# Nanobody Substitutions Against a DUF3592 Protein

The target was a DUF3592 domain-containing protein from Sphingomonadales.

Target sequence: MMKLSKAWMPAFALAIGAVAAPAVAHHSFAMFDRSEEKTITGVVGKFAWTNPHVMIDMSVKDKQGNSARYRIESASVNILMREGWRVGAIKSGDRITVVYNPLKDGRRGGLLVKVRLADGTVLNG

Starting nanobody, numbered sequentially along the chain: DVQLVESGGGLVQPGGSLRLSCAASESIFSGSRMAWYRQGPGEQRELVAVIFSRGTTEYADSVKGRFTISRDNAKNMVYLLMSNLRPEDTAVYYCNRYSGGPWGQGTQVTVSS

Folding the sequences together gives this model.
């Protein structure tokens, strides 16, 4: 029986709820490689206009023609509205180009930098 | 072509104030979220403050209430007003896009009695 209490210790005590402010802010950005920008173009599956983060799910064709799904995280609704976004700015079926900071672990997706719409409109993240 | 120039650092006593400036090339600045980062002795670079293209701001908790980030979009400038400085704020301060990119030389802030 593992009394080391993984449950207890790992915790780790954890840095106290690991909540030091920089850790928390860092935590929301720590999974993204902010030194790198990637660009994808594809079709929106879902645009989730919700808190705490607006999300874009989109399909991108790979080199073999297969669809790969990407999930792009953005800021909160309130921040994006102040930056000029509106609900409905992106809809399911839209073809968009996204610049993003990739996930460090290699999963498809990352943190939004900007979006170019089919009509040439640019929305900054 | 120099893309980022930080200035305004210096030596200041605890409780003092400094105002840092960052001149950025238009290609880095235009439409971008801009940020200040800092790197203390022997530490990794950490995010201090972010300002979105239309002026919305976010701060690391360690500086919230003491630091103010601002931008002048007409001049491609970003500023960091630092108040009530503490020895723990001693670092080289860098500005960049929030998404990253080439780094400037930074500007040294030293808080010491």
């Amino acid at each position: 029986m593992m009394k080391l209490s993984k449950a207890w210790m790992p915790a780790f005590a954890l840095a106290i709820g690991a909540v030091a402010a920089p850790a928390v802010a860092h935590h929301s950005f720590a999974m993204f490689d902010r030194s790198e920008e990637k660009t994808i173009t594809g079709v929106v599956g879902k645009f989730a206009w919700t808190n705490p983060h607006v999300m874009i799910d989109m399909s991108v064709k790979d080199k073999q023609g297969n669809s790969a799904r990407y999930r792009i995280e953005s800021a909160s609704v309130n921040i994006l509205m102040r930056e000029g976004w509106r609900v409905g700015a992106i809809k399911s079926g839209d073809r968009i180009t996204v610049v993003y900071n990739p996930l460090k672990d290699g999963r498809r997706g990352g943190l939004l930098v900007k979006v170019r719409l089919a009509d040439g409109t640019v929305l900054n993240g | 072509d120099v893309q980022l120039v930080e200035s305004g650092g210096g030596l200041v006593q605890p409780g003092g104030s400094l105002r840092l400036s960052c001149a950025a090339s238009e290609s880095i600045f235009s439409g971008s979220r801009m940020a200040w980062y800092r790197q203390g002795p022997g530490e990794q670079r950490e995010l201090v403050a972010v300002i979105f293209s239309r002026g919305t701001t976010e701060y690391a908790d360690s500086v919230k209430g003491r630091f103010t980030i601002s931008r002048d979009n007409a001049k491609n400038m970003v500023y960091l007003l630092m108040s009530n400085l503490r020895p723990e704020d001693t670092a080289v301060y860098y500005c960049n896009r929030y998404s990253g990119g080439p780094w400037g030389q930074g500007t040294q802030v030293t808080v010491s009695s």

All structures and effects described here came from computational predictions of the interface, not from measurements.

## 1. F52K and S53K

With F52K and S53K in CDR2, interaction with the target was predicted to be disfavoured. Binder F52 had packed against target A75, I79, E83 and G125, while binder S53 hydrogen-bonded to target E83. No reliable pose emerged, so any benefit of placing lysines near that glutamate went unseen.

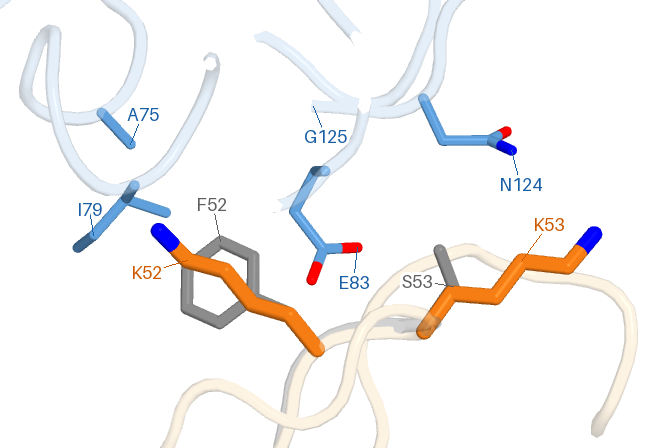
F52K and S53K laid onto the earlier pose near target I79 and E83, with old side chains gray, new ones orange and target residues blue. Each close-up shows one of several predicted models, with close polar atoms joined by dashes; a bond that most other predictions lack is treated as absent in the text.

## 2. G31T and S99V

G31T in CDR1 and S99V in CDR3 made the binder less sticky in the prediction. The glycine backbone had hydrogen-bonded to target N124, and the serine had bonded to target E37 and touched V113. The variant could not be placed confidently. Threonine restricts the backbone and valine lacks a hydroxyl, so either might have been responsible.

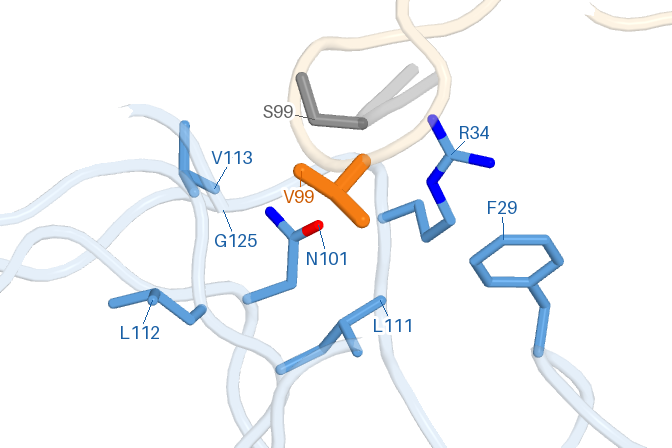
S99V with target R34, N101 and V113.

## 3. S53K and S99D

The S53K, S99D variant was expected to bind more weakly than the running best. Both serines had hydrogen-bonded to target glutamates, E83 and E37 respectively. The new pose was uncertain, although an aspartate near target E37 could plausibly be repelled.

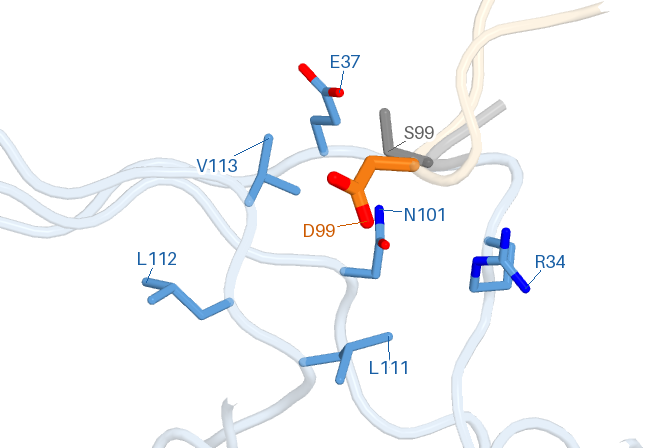
S99D laid onto the earlier pose near target R34 and E37.

## 4. R54N and Y98T

Under R54N in CDR2 and Y98T in CDR3, the modelled interaction was disfavoured. The arginine had rested against target E83 and the tyrosine against target F29 and R34, each adding a backbone hydrogen bond. No dependable pose was found, perhaps because the shorter replacements covered less surface.

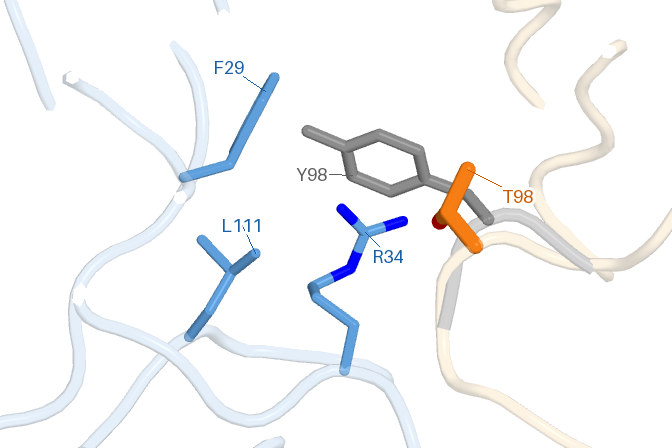
Y98T laid onto the earlier pose near target F29, R34 and L111.

## 5. S53D and Y98F

S53D and Y98F rendered the binder far stickier by prediction, and this variant became the running best. In a shifted pose, binder F98 kept the tyrosine's contacts with target F29 and R34 and also reached L111. Binder D53 held target E83 only through its backbone, and binder R33 lost touch with target G125. A ring without a hydroxyl may have suited the largely nonpolar patch, but the two substitutions were not separated.

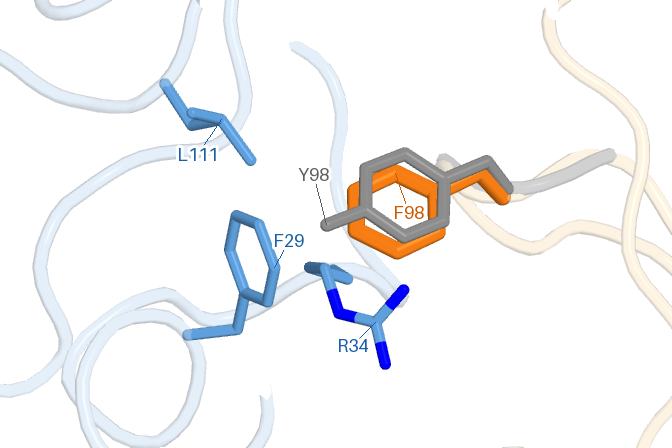
Y98F with target F29, R34 and L111.

## 6. R54Y and G55L

The R54Y, G55L variant was predicted to bind far more weakly than the running best. Binder R54 had packed and hydrogen-bonded against target E83, which binder G55 only grazed. No trustworthy pose resulted. Two bulky replacements may have distorted this CDR2 turn.

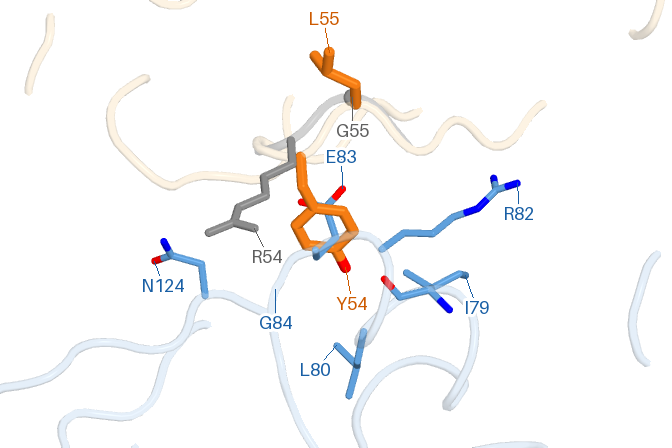
R54Y and G55L laid onto the earlier pose near target R82, E83 and G84.

## 7. F52L and F98N

With F52L and F98N, the computed interaction was strongly disfavoured. The pair removed the rings lying against target I79 and its neighbours and against target F29, R34 and L111. Lost packing was a plausible cause, though the pose was too uncertain to show it.

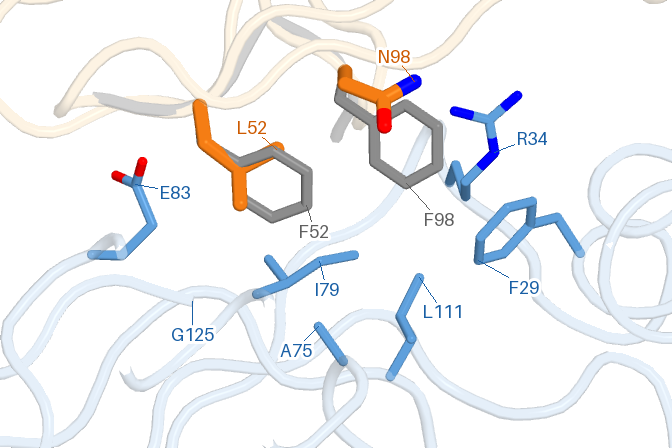
F52L and F98N laid onto the earlier pose near target F29, R34, I79 and E83.

## 8. G31S and F52R

G31S and F52R lowered the binder's predicted stickiness. Serine, like glycine, only brushed target N124. As the pose moved, binder R52 lost the ring's contact with target A75, kept the others and hydrogen-bonded to the backbone of target G125. Binder R33 also gained a bond to target L112, yet the extra bonds did not deliver an improvement.

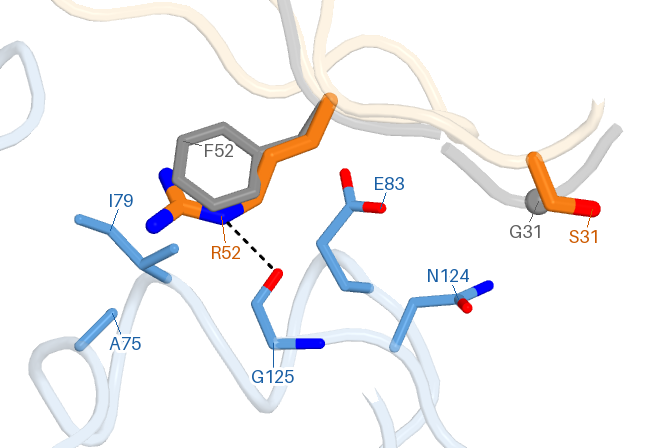
F52R and G31S with target A75, I79, E83 and N124.

## 9. E58I and G100N

The variant with E58I in CDR2 and G100N in CDR3 showed stronger predicted binding and became the running best. Isoleucine packed against target I79 as glutamate had, plausibly a better match for a hydrophobic partner. Asparagine kept the glycine's backbone bond to target R34. Elsewhere, binder R33 gained contacts with target L112 and G125, binder S99 bonded to target N101, and binder F98 left target L111. Neither substitution could be credited alone.

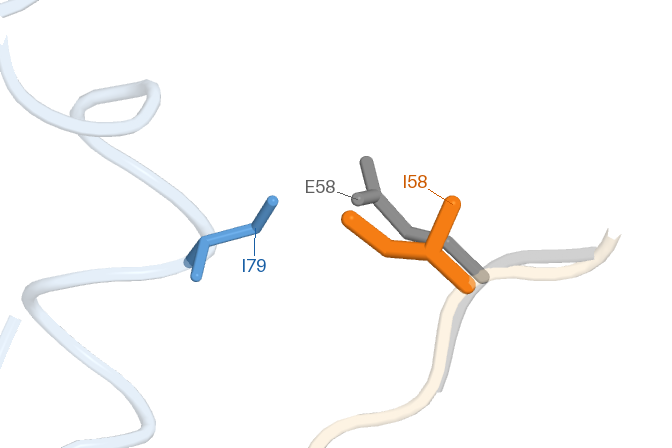
E58I with target I79.

## 10. F52Y and D53K

Under F52Y and D53K, the predicted interaction was heavily disfavoured. Tyrosine lost the contact with target A75, and lysine lost the backbone bond to target E83. Binder R54 and G55 each lost a bond to that glutamate too. The loop's fit around it appeared to matter more than an opposite charge.

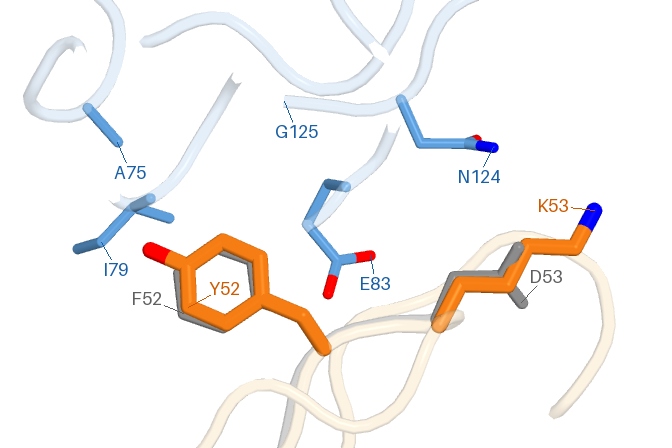
F52Y and D53K near target A75, I79 and E83, with the old binder laid onto the new pose.

## 11. F52L and N100K

F52L and N100K left the binder about as sticky in the model, and were not kept. Leucine touched only target E83, binder I58 lost target I79, and binder F98 lost its bond to target R34. Lysine kept the backbone bond to target R34 and added packing against S35 and E37, possibly compensating. That F52L was tolerated here cast suspicion on F98N in step 7, although the backgrounds differed.

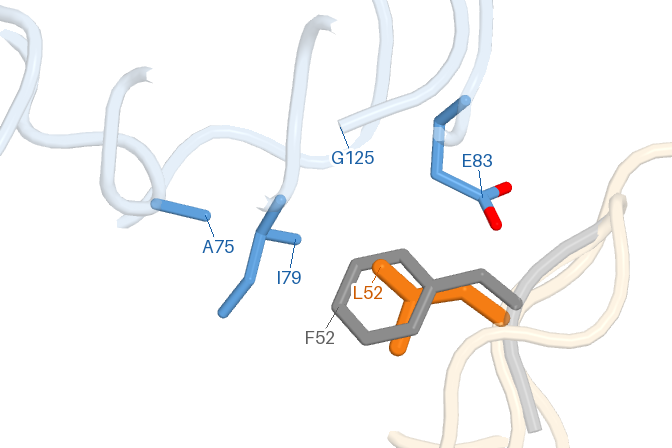
F52L with target A75, I79, E83 and G125.

## 12. S99N and N100V

The S99N, N100V variant was expected to bind on par with the running best, which stayed unchanged. Binder N99 kept the bond to target N101, lost the one to E37 and packed against N101 and V113, while binder I58 slipped off target I79. Valine preserved the bond to target R34, which used only backbone atoms.

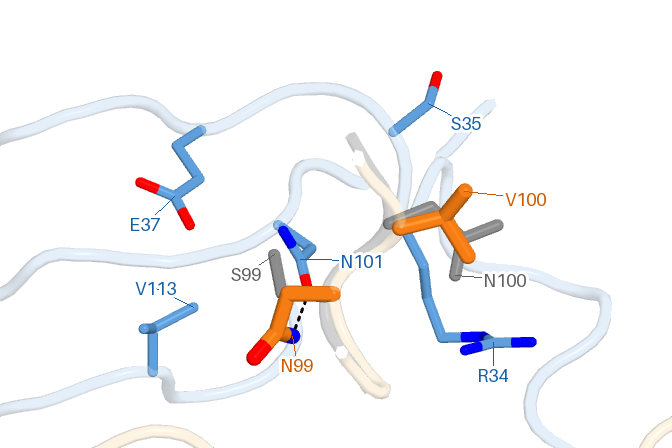
S99N and N100V with target R34, E37, N101 and V113.

## 13. D53S and R97K

With D53S and the CDR3 substitution R97K, interaction was predicted to be favoured, giving a new running best. The restored serine regained its side-chain bond to target E83 and removed a negative charge beside it. Lysine maintained the arginine's salt bridge to target E37. The side chain of binder N100 now bonded to the backbone of target R34, while binder S99 released target N101. Serine offered the more visible explanation, but was not tested alone.

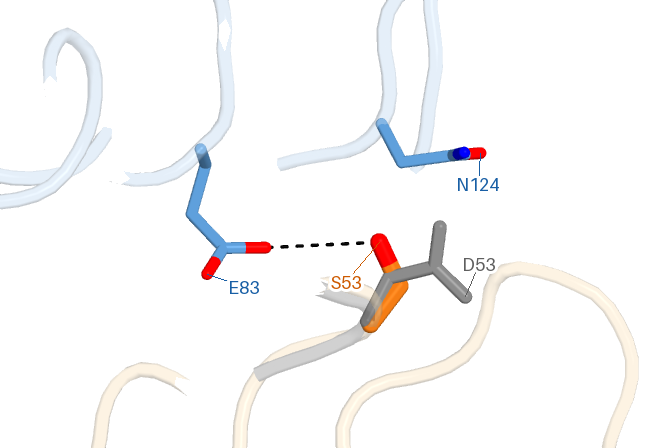
D53S near target E83 and N124, with the old binder laid onto the new pose.

## 14. G31L and S99N

G31L and S99N made the modelled binder less sticky. Leucine grazed target V113 instead of N124, and asparagine packed against target R34, which serine had hardly reached. The pose shifted, and CDR1 gained bonds to target V113, K114 and N124. However, binder S53 and N100 lost their side-chain bonds to target E83 and R34, apparently a poor exchange.

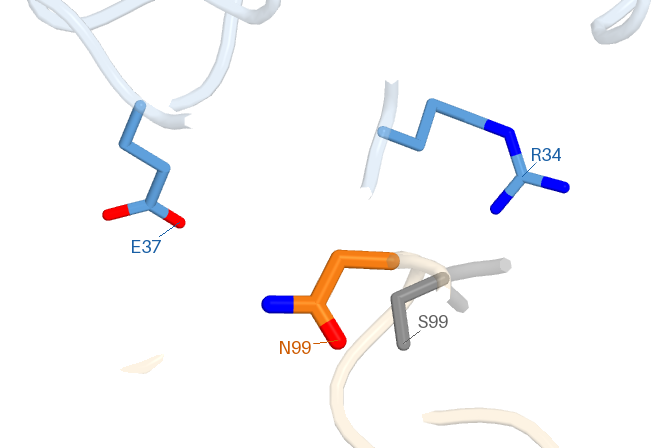
S99N with target R34 and E37.

## 15. G31A and G101L

The variant with G31A and, in CDR3, G101L had much weaker predicted binding than the running best. Binder position 31 still only skimmed target N124, and position 101 made no lasting contact before or after. Binder N100 lost its bond to target R34, but contacts hardly explained so large a drop. The glycines may have supported the loop shapes.

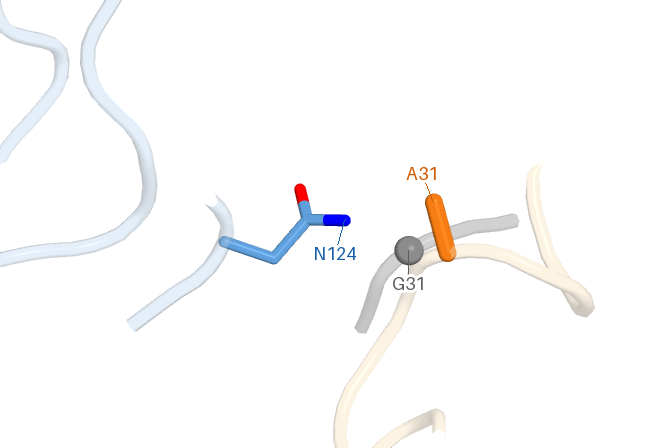
G31A with target N124.

## 16. R54K and N100Y

Under R54K and N100Y, the computed interaction was essentially unaffected, and the running best stood. Lysine stayed against target E83 but lost the arginine's bond to its backbone. Tyrosine held target R34 backbone to backbone and packed against R34 and S35, while binder S99 bonded to target E37 and N101. Gains and losses seemed to balance.

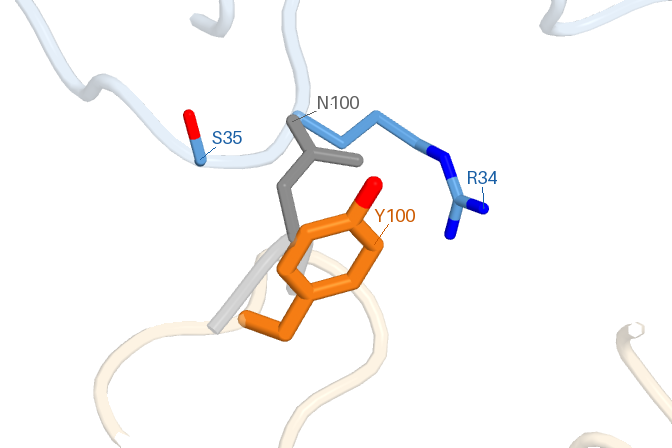
N100Y near target R34 and S35, with the old binder laid onto the new pose.

## 17. R33F and K97D

R33F in CDR1 and K97D rendered the binder far less sticky by prediction, with no credible pose. The arginine had bonded to the backbone of target L112 and packed against G125, and the lysine had paired with target E37. Phenylalanine cannot donate that bond, and aspartate would be expected to repel the glutamate.

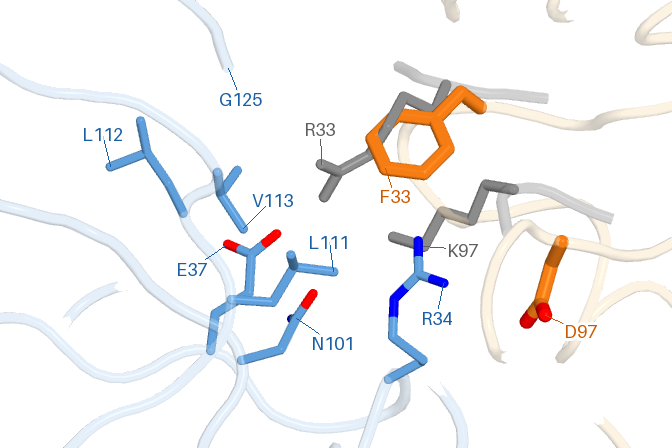
R33F and K97D laid onto the earlier pose near target E37, L112 and G125.

## 18. S99T and N100D

The S99T, N100D variant was predicted to bind about as well as the running best and was not adopted. The pose shifted, but threonine, like serine, scarcely met target R34. Aspartate retained the asparagine's contacts and added a salt bridge to target R34, yet lay near the negative target D33. Attraction and repulsion may have cancelled.

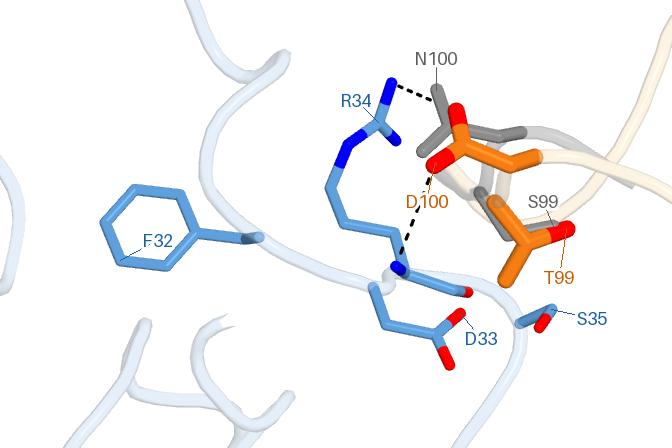
N100D and S99T with target D33, R34 and S35.

## 19. Y59N and G101I

With Y59N in CDR2 and G101I, the modelled interaction was disfavoured. Neither original residue had held the target steadily, and afterwards only the asparagine brushed it, at target V24. The pose moved, and binder S99 bonded to target E37 while binder N100 lost its hold on target R34. As in step 15, enlarging binder G101 may have disturbed its neighbour.

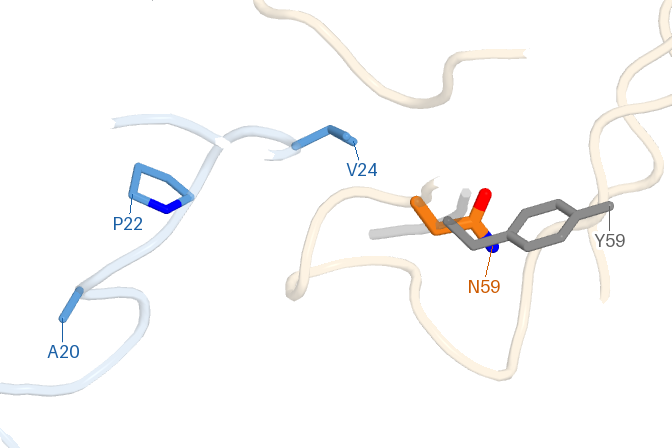
Y59N with target A20, P22 and V24.

## What this target wants from a binder

The best design came from step 13 and carried E58I, R97K, Y98F and G100N. It was predicted to bind far better than the start, with a confidently modelled interface.

Final sequence: DVQLVESGGGLVQPGGSLRLSCAASESIFSGSRMAWYRQGPGEQRELVAVIFSRGTTIYADSVKGRFTISRDNAKNMVYLLMSNLRPEDTAVYYCNKFSNGPWGQGTQVTVSS

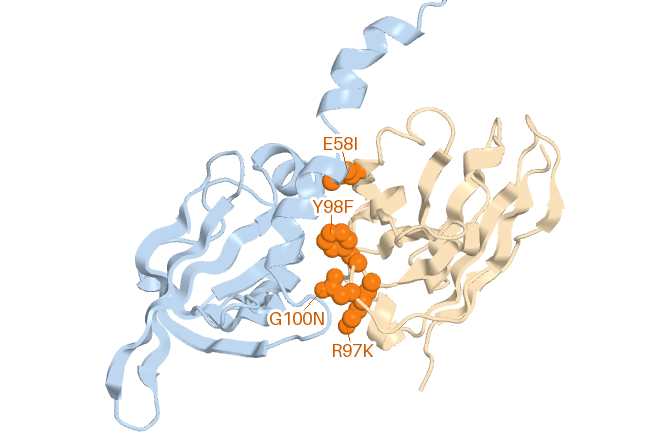
The final complex, with the target pale blue, the binder pale orange and side chains differing from the start as orange spheres.

Around target I79 and E83, the predictions favoured hydrophobic packing from binder F52 and I58, together with hydrogen bonds from binder S53, R54, G55 and T56. Position 53 suited a small polar residue, and position 54 a long basic one. Leucine at 52 was tolerated in one pairing.

On the other side of the interface, they favoured phenylalanine at binder 98 against target F29 and R34, and a positive charge at binder 97 for target E37. Binder R33 supplied a bond to the backbone of target L112, and framework Y37 one to target R34. Binder position 100 accepted varied side chains, probably because it could hold target R34 through its backbone.

The predictions argued against lysine at binder 53, charged or hydroxyl-bearing replacements at 52, small polar residues at 98, an acid at 97, and replacing the binder's glycines at 31, 55 or 101. Because every substitution came in a pair, these preferences remained inferences.